Nanobody mutations against a gamma-butyrobetaine hydroxylase-like protein

The target is a bacterial gamma-butyrobetaine hydroxylase-like N-terminal domain-containing protein.

Target sequence: MDHFPTKISANRTNRILTIEWDDGHVSQYPFGLLRAACPCASCRGGHEYMRSEPDEEVFEVNLPESPATRMKKLEAVGSYAITIEWEDGHHFGIFNWHYLRKLCPCEICRPSK

Starting nanobody, numbered sequentially like the target: QVQLVESGGGLVQPGGSLRLSCAASGFTFSYSAMNWVRQPPGKGLEWVSGIHPKGNKTTYADSVEGRFTIIRDNDKKMVYLQMTSLKTEDTAVYYCARYLITIDGEELDHEGQGTQVTVSS

Folding the sequences together gives this model.
């Protein structure tokens, strides 16, 4: 099922990226989760490991406040994604909408069991 | 190069109607959600309405729901905003956009020049 954002808001004080989706769902992503889940080739161990879905282990990691988890820039990539530049200079991850929806950490999207 | 060109604004009395148009080029229009956002005088941008790439789902801000209708035509690469029952608080510059992105409440991009809607008696 395709989901598209209507609004993407970063709050750097609270360190949360919020995405409001076209189905009315609202996703809130701690910056530590976004950095841990960066989908770029270097973060995922090479070009052949780039995947359309986040690894399950990233949800157990909430990286602490540091230059690697301070958002410097947030930019659109075409009609299908965003990219984030972090204060440590890392900027290679392209977070497409499918990936971001699968990364949503809320209890509806990731029920506890 | 992405281009979004808004038109159809004007001066209208409260209770009146307008239809805004947005012509899109430079990207695969049918793959993109489209939105209307507006900037009231002296204020930041606020999201108004959005429409799914297929045109099968629309969403609206509470302040306009029931009064505004967003429509798309993928063959013509056009988005429209049909506005009815206009109020003075609807006065703003209206922009179409692929999505609204903000950092700390500050708008990063809008791609068109916008079209002015003024609702005044």
């Amino acid at each position: 099922m395709d989901h598209f954002p209507t609004k993407i808001s970063a709050n750097r004080t609270n360190r949360i990226l919020t995405i409001e989706w076209d189905d009315g769902h609202v996703s809130q992503y701690p910056f530590g989760l976004l950095r841990a889940a960066c989908p770029c080739a270097s973060c995922r161990g090479g070009h052949e490991y780039m995947r359309s879905e986040p690894d399950e282990e990233v949800f157990e990691v909430n990286l602490p406040e540091s230059p690697a988890t301070r958002m410097k820039k947030l930019e659109a990539v075409g009609s299908y994604a965003i990219t984030i530049e972090w204060e440590d200079g890392h900027h290679f991850g392209i977070f497409n909408w499918h990936y971001l929806r699968k990364l949503c950490p809320c209890e509806i999207c990731r029920p506890s069991k | 190069q992405v281009q979004l060109v808004e038109s159809g604004g004007g001066l209208v009395q409260p209770g009146g109607s307008l239809r805004l148009s947005c012509a899109a080029s430079g990207f695969t229009f049918s793959y993109s959600a489209m939105n209307w956002v507006r900037q009231p005088p002296g204020k930041g941008l606020e999201w108004v309405s959005g429409i799914h790439p297929k045109g099968n789902k629309t969403t609206y801000a509470d302040s306009v729901e029931g009064r505004f209708t967003i429509i798309r035509d993928n063959d013509k690469k056009m988005v429209y905003l049909q506005m009815t029952s206009l109020k003075t608080e609807d006065t703003a510059v209206y922009y179409c956009a692929r999505y609204l992105i903000t950092i700390d409440g500050e708008e990063l991009d809008h791609e068109g020049q916008g079209t002015q809607v003024t609702v005044s008696s």

All structures and outcomes here are computed predictions, and none has been tested by experiment.

1. Q: What does asparagine in place of Arg98, at the base of the binder's CDR3 loop, do to the starting design? A: Predicted binding stays about the same, and the starting design remains the current lead. Arginine hydrogen-bonds to the target's Ser79 and the backbone of Gly78, whereas the shorter asparagine only rests against Ser79. Binder Tyr99 also shifts toward target Pro5, Thr6 and Ile8, which may offset the loss.

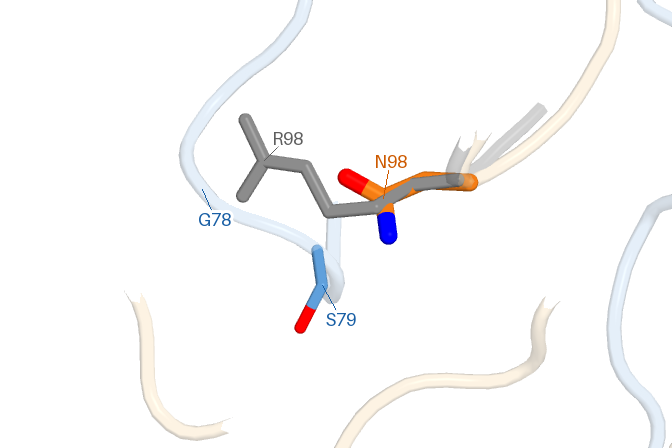
Asparagine (orange) in place of binder Arg98 (gray), with target Gly78 and Ser79 in blue. In every panel, a dashed line is a polar contact in that particular model; the discussion ignores those that don't recur across predictions.

2. Q: How does the binder fare with glutamate in place of Asp104, in CDR3? A: It is a far poorer predicted binder, and the mutation is dropped. Aspartate pairs its backbone with target Ala10 and holds target Arg12 through packing, a salt bridge and a hydrogen bond to its backbone. With glutamate, no reliable bound structure emerges. The charge is unchanged, so the extra methylene may be too much for a closely fitted site.

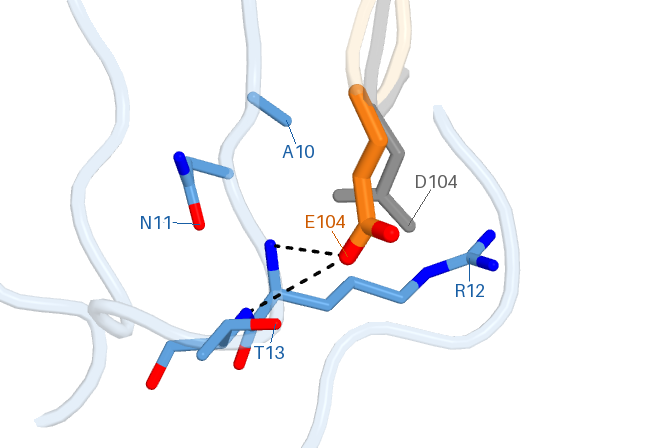
Glutamate in place of binder Asp104, with target Ala10 through Thr13.

3. Q: What follows from proline in place of Ile101, also in CDR3? A: A far poorer predicted binder results, so isoleucine stays. It lies against a hydrophobic patch formed by target Ile8, Leu74 and Ala76, while the proline variant cannot be placed with confidence. Proline has less reach and no backbone NH, so it probably covers the patch badly and distorts the stretch that pairs with the target's strand.

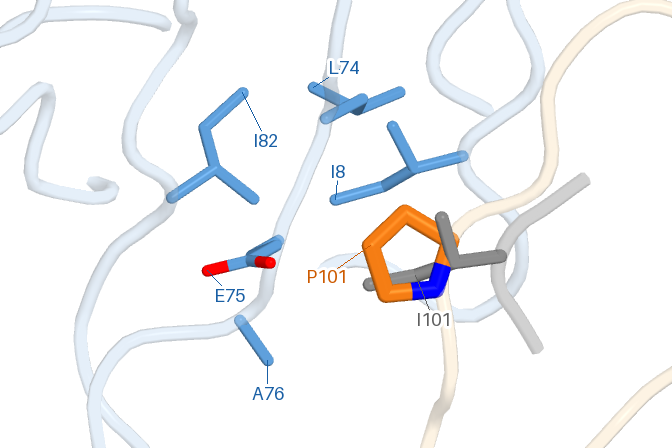
Proline in place of binder Ile101, near target Ile8, Leu74 and Ala76.

4. Q: What is the effect of arginine in place of His52, in CDR2? A: The design is a far better predicted binder and becomes the current lead. Histidine simply sits against target Phe4 and Asp22. Arginine keeps that packing, forms a salt bridge with Asp22, and hydrogen-bonds to target His3 and the backbone of Asp2. Its length, positive charge and hydrogen-bond donors appear well matched to this acidic corner.

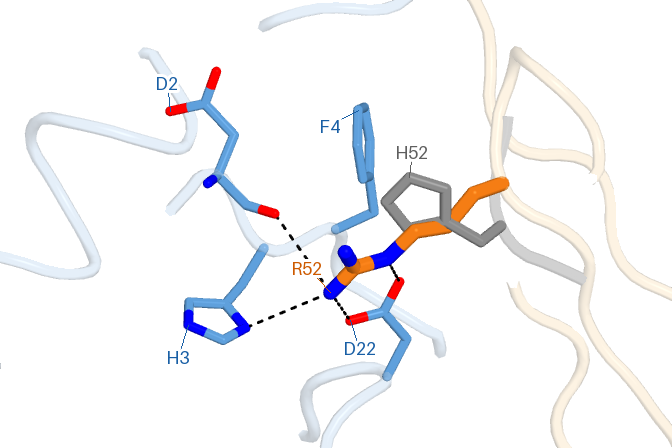
Arginine in place of binder His52, with target Asp2, His3, Phe4 and Asp22.

5. Q: With Arg52 carried forward, what does valine in place of Tyr31 do in CDR1? A: It makes no clear difference to predicted binding and is not kept. Tyrosine only grazes target Phe4, and valine has no consistent partner. The aromatic ring seems to contribute little at this edge of the interface.

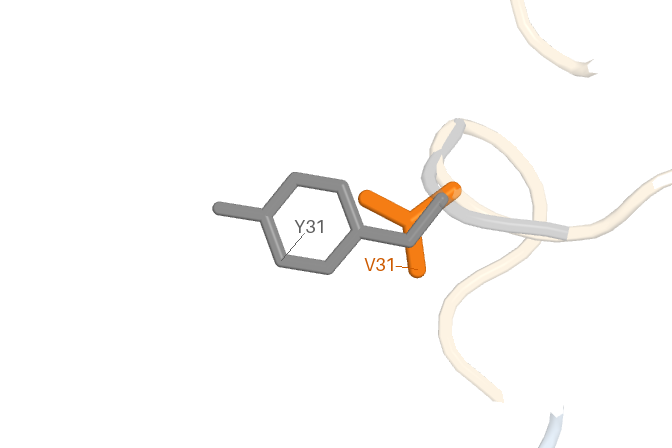
Valine in place of binder Tyr31, with no target residue near enough to draw.

6. Q: How does leucine in place of the binder's Arg52 compare with the current lead? A: It gives a far poorer predicted binder, so arginine stays. Leucine still touches target Asp22, but the salt bridge, the hydrogen bonds to Asp2 and His3, and the packing against Phe4 disappear. Binder Ser32 and Arg98 also stop hydrogen-bonding to target Ser79. Hydrophobic bulk apparently cannot replace arginine's polar reach.

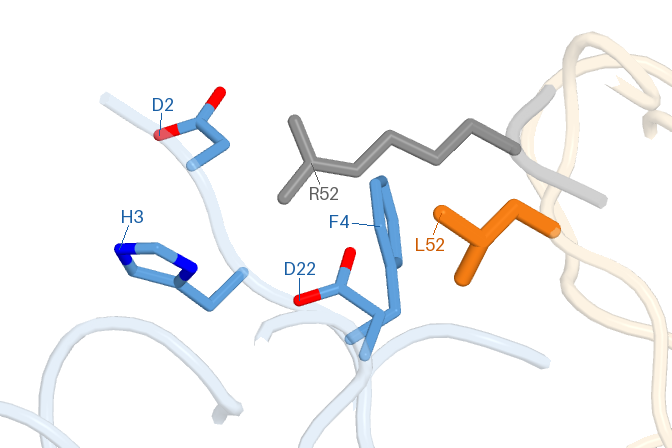
Leucine in place of binder Arg52, with target Asp2, His3, Phe4 and Asp22.

7. Q: What happens with isoleucine in place of Pro53, next along CDR2? A: This is a much poorer predicted binder, and proline is retained. Proline lies against target Phe4, which isoleucine hardly reaches. Binder Arg52 loses Phe4 too, and binder Ser32 and Arg98 lose their hydrogen bonds to target Ser79. The rigid proline ring may hold the loop in a shape that fits Phe4.

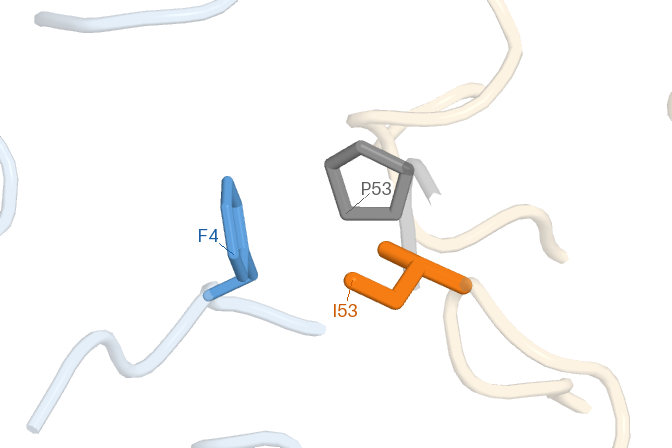
Isoleucine in place of binder Pro53, with target Phe4.

8. Q: How does the binder respond to proline in place of Asp104? A: It becomes a poorer predicted binder, and the current lead stands. Proline has neither a backbone NH nor a charge, and it merely brushes target Ala10 while letting go of Arg12. Binder Glu106 picks up a salt bridge with target Arg12, which may cushion the loss.

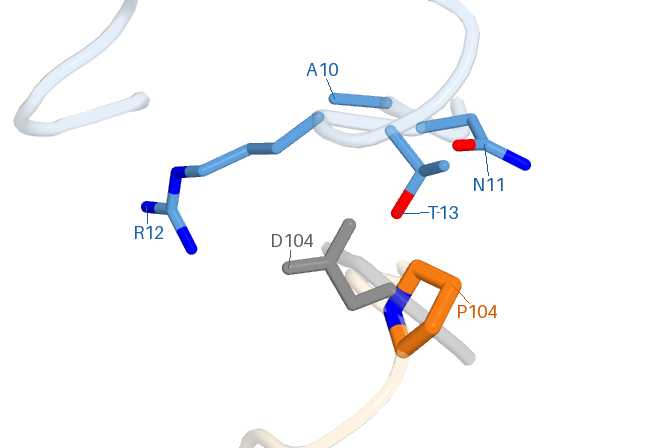
Proline in place of binder Asp104, with target Ala10 through Thr13.

9. Q: What comes of threonine in place of Phe27, in CDR1? A: The variant is a poorer predicted binder and is set aside. Phenylalanine only skims target Ser79, and threonine makes no lasting contact. Binder Arg98 trades its hydrogen bond to Ser79 for packing, but losing that bond was tolerated in trial 1. The contacts do not explain the result; perhaps the ring supports the loop's own fold.

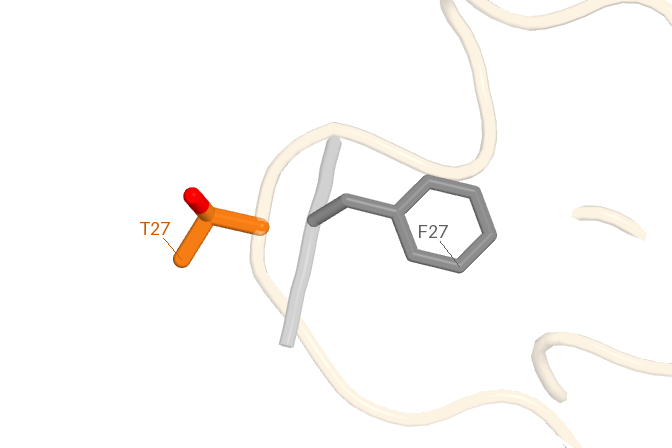
Threonine in place of binder Phe27, with the old binder overlaid on the new pose and no target residue near enough to draw.

10. Q: What does threonine in place of the binder's Asp104 produce? A: It produces a far poorer predicted binder, so aspartate remains. Threonine preserves the backbone pairing with target Ala10 and adds a hydrogen bond to that backbone, but loses all contact with target Arg12. Taken with glutamate and proline, this suggests that the site needs a negative charge presented to Arg12 at aspartate's length.

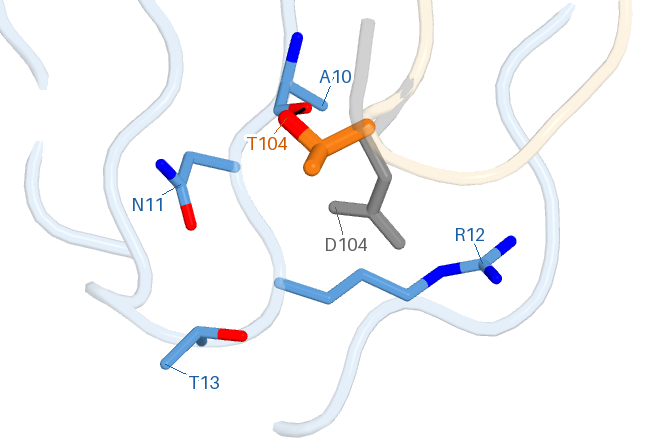
Threonine in place of binder Asp104, with target Ala10 through Thr13.

11. Q: Where does tyrosine in place of Thr102, in CDR3, leave the design? A: It is about as good a predicted binder as the current lead, which is retained. Backbone pairing with target Ile8 and Ala10 survives, while a hydrogen bond to target Ser9 gives way to packing against Lys7 and Ser9. The backbone probably does the main work here.

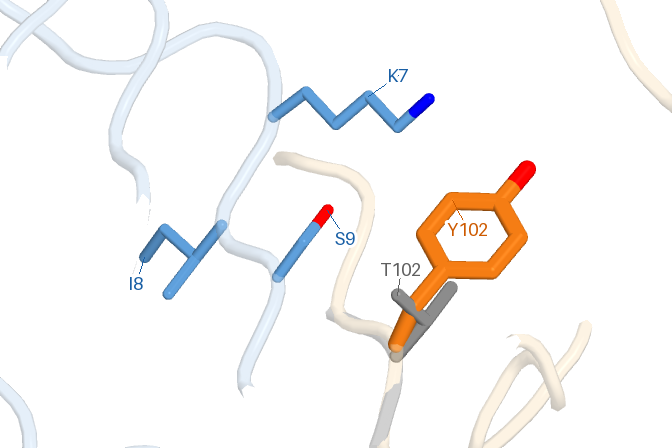
Tyrosine in place of binder Thr102, with target Lys7, Ile8 and Ser9.

12. Q: What is the result of leucine in place of Tyr99, early in CDR3? A: Predicted binding is essentially level, and the mutation is not adopted. Tyrosine contacts target Ala76, Ser79 and Trp97 and hydrogen-bonds to the Gly78 backbone. Leucine keeps Trp97 and turns to target Pro5, Thr6 and Ile8. This new packing may balance the lost hydrogen bonds, which include those from binder Arg98 to target Gly78 and Ser79 and from binder Leu100 to target Thr6.

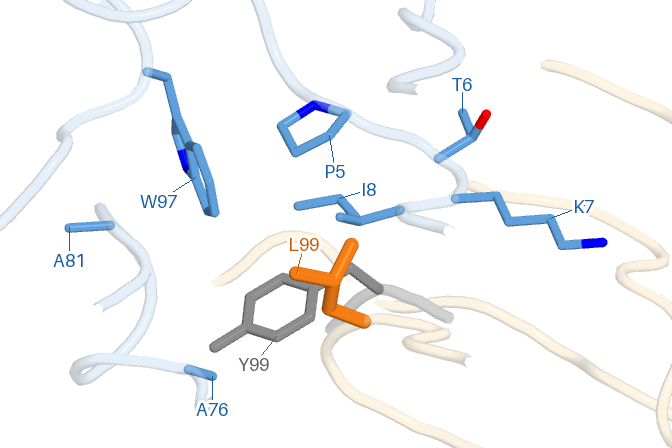
Leucine in place of binder Tyr99, near target Pro5, Thr6, Ile8, Ala76 and Trp97.

13. Q: How does leucine in place of the binder's Ile101 turn out? A: It makes a better predicted binder and joins Arg52 in the current lead. Leucine meets the same target residues, Ile8, Leu74 and Ala76, while binder Tyr99 moves from target Ala76, Gly78 and Ser79 toward Thr6 and Ile8. Branching farther from the backbone may fit the hydrophobic patch more comfortably, though the contacts alone do not establish this.

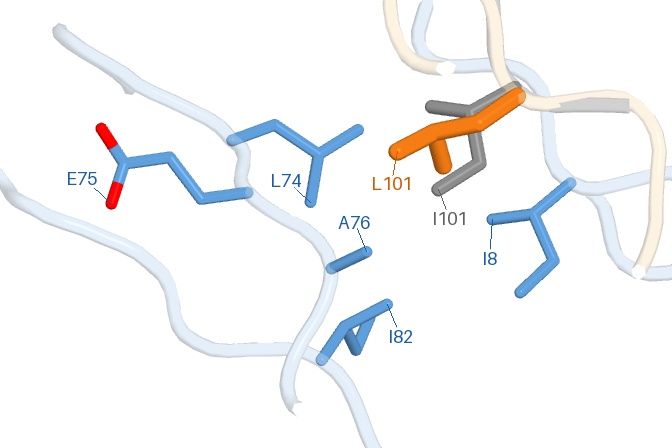
Leucine in place of binder Ile101, near target Ile8, Leu74 and Ala76.

14. Q: In a binder that now carries Leu101, what does valine in place of Tyr31 do? A: The design is neither a better nor a poorer predicted binder to any clear degree, and tyrosine stays. Here tyrosine has no stable target contact, and valine only just reaches target Phe4. As in trial 5, the position looks peripheral.

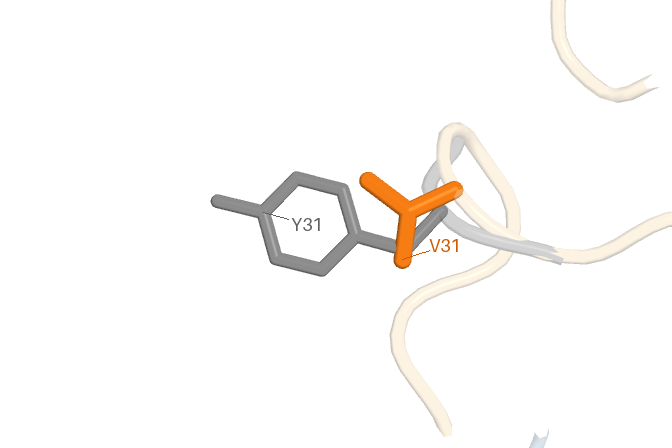
Valine in place of binder Tyr31, with no target residue close enough to show.

15. Q: What happens with aspartate in place of Leu100, in CDR3? A: The result is a far poorer predicted binder, and leucine is kept. Either residue pairs its backbone with target Thr6 and Ile8 and lies against Lys7, so the contacts leave the drop unexplained. No salt bridge to that lysine appears. Leucine may suit its hydrocarbon stem, whereas aspartate is costly to shield from water and generally disfavors strands.

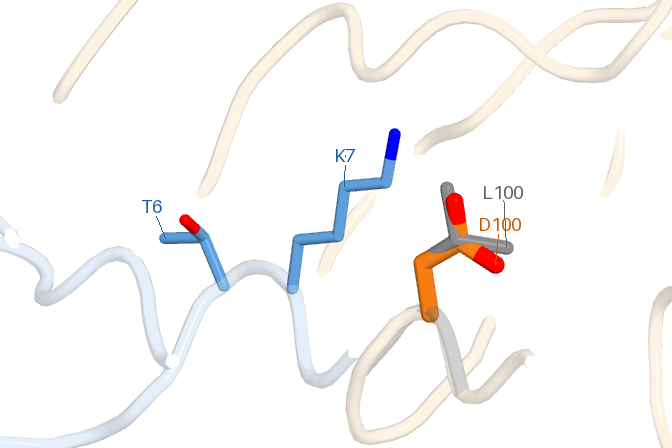
Aspartate in place of binder Leu100, with target Thr6 and Lys7.

16. Q: What is the effect of arginine in place of the binder's Tyr99? A: A better predicted binder emerges and becomes the current lead. Tyrosine by now rests against target Pro5, Thr6, Ile8 and Trp97. Arginine gives up that packing and hydrogen-bonds to the backbone of target Gly78. Its flexible donor group may suit that loop, but tyrosine bonded there before trial 13, so the bond alone is an incomplete explanation.

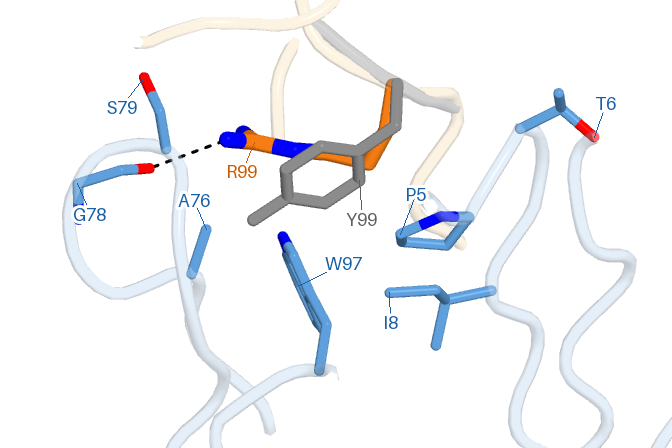
Arginine in place of binder Tyr99, near target Pro5, Thr6, Ile8, Gly78 and Trp97.

17. Q: How does the binder fare with tyrosine in place of Arg52? A: It is a much poorer predicted binder, and the mutation is discarded. Arginine engages target Asp2, His3, Phe4 and Asp22, while the tyrosine variant yields no trustworthy pose. Histidine, leucine and tyrosine all fall well short here, which points to a need for a long, positively charged side chain.

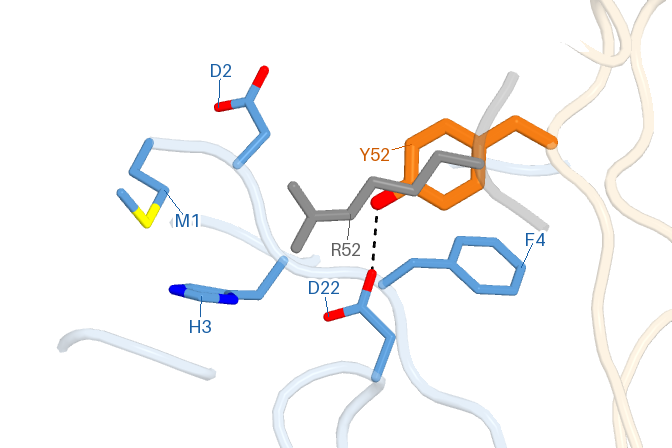
Tyrosine in place of binder Arg52, near target Asp2, His3, Phe4 and Asp22.

18. Q: What follows from histidine in place of Ser32, in CDR1? A: The design is a poorer predicted binder, so serine stays. Serine hydrogen-bonds to target Ser79, whereas histidine only leans on it. Binder Arg98 loses its bonds to target Gly78 and Ser79, although the backbone of binder Tyr31 gains a bond to Ser79. Binder Leu101 slides from target Ala76 to Glu75. The larger ring probably crowds this loop and displaces its neighbors.

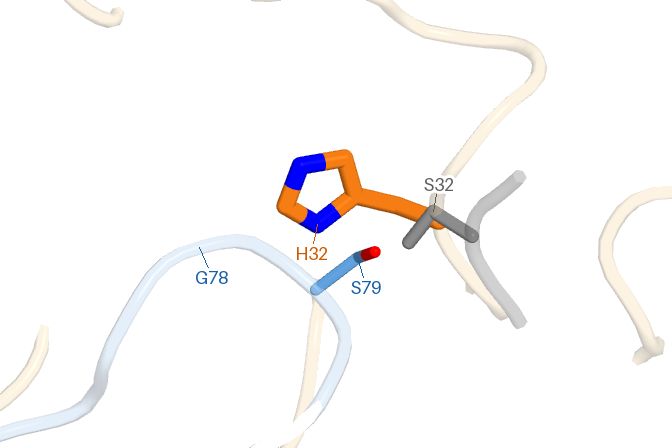
Histidine in place of binder Ser32, with target Gly78 and Ser79.

The best design overall carries arginine in place of His52, arginine in place of Tyr99 and leucine in place of Ile101. It is a far better predicted binder than the starting nanobody, and its interface is modelled with confidence.

Final sequence: QVQLVESGGGLVQPGGSLRLSCAASGFTFSYSAMNWVRQPPGKGLEWVSGIRPKGNKTTYADSVEGRFTIIRDNDKKMVYLQMTSLKTEDTAVYYCARRLLTIDGEELDHEGQGTQVTVSS

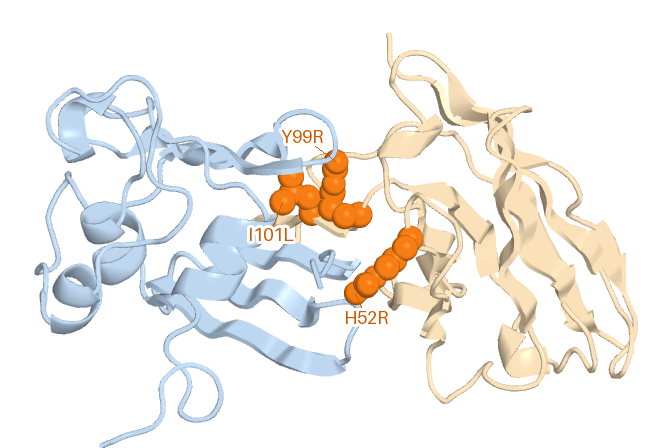
The final complex, with the target pale blue, the binder pale orange and side chains that differ from the start as orange spheres.

The predictions favor a binder whose CDR3 runs along the target's strand, with the backbones of binder positions 100, 102 and 104 pairing with target Thr6, Ile8 and Ala10. On that frame they prefer leucine at 100 against target Lys7, leucine at 101 on target Ile8, Leu74 and Ala76, and aspartate at 104 to hold target Arg12. In CDR2 they strongly favor Arg52 for target Asp22, Asp2 and His3, with binder Pro53 against target Phe4. At the target's Gly78 and Ser79, they favor arginine at binder position 99 and a small, hydrogen-bonding serine at 32.

Binder positions 31, 98 and 102 tolerate the substitutions tried. The predictions argue against proline at 101, a negative charge at 100, hydrophobic or aromatic replacements for Arg52, isoleucine at 53, a bulky ring at 32, and even a conservative change to Asp104. They also favor keeping Phe27, although it scarcely meets the target.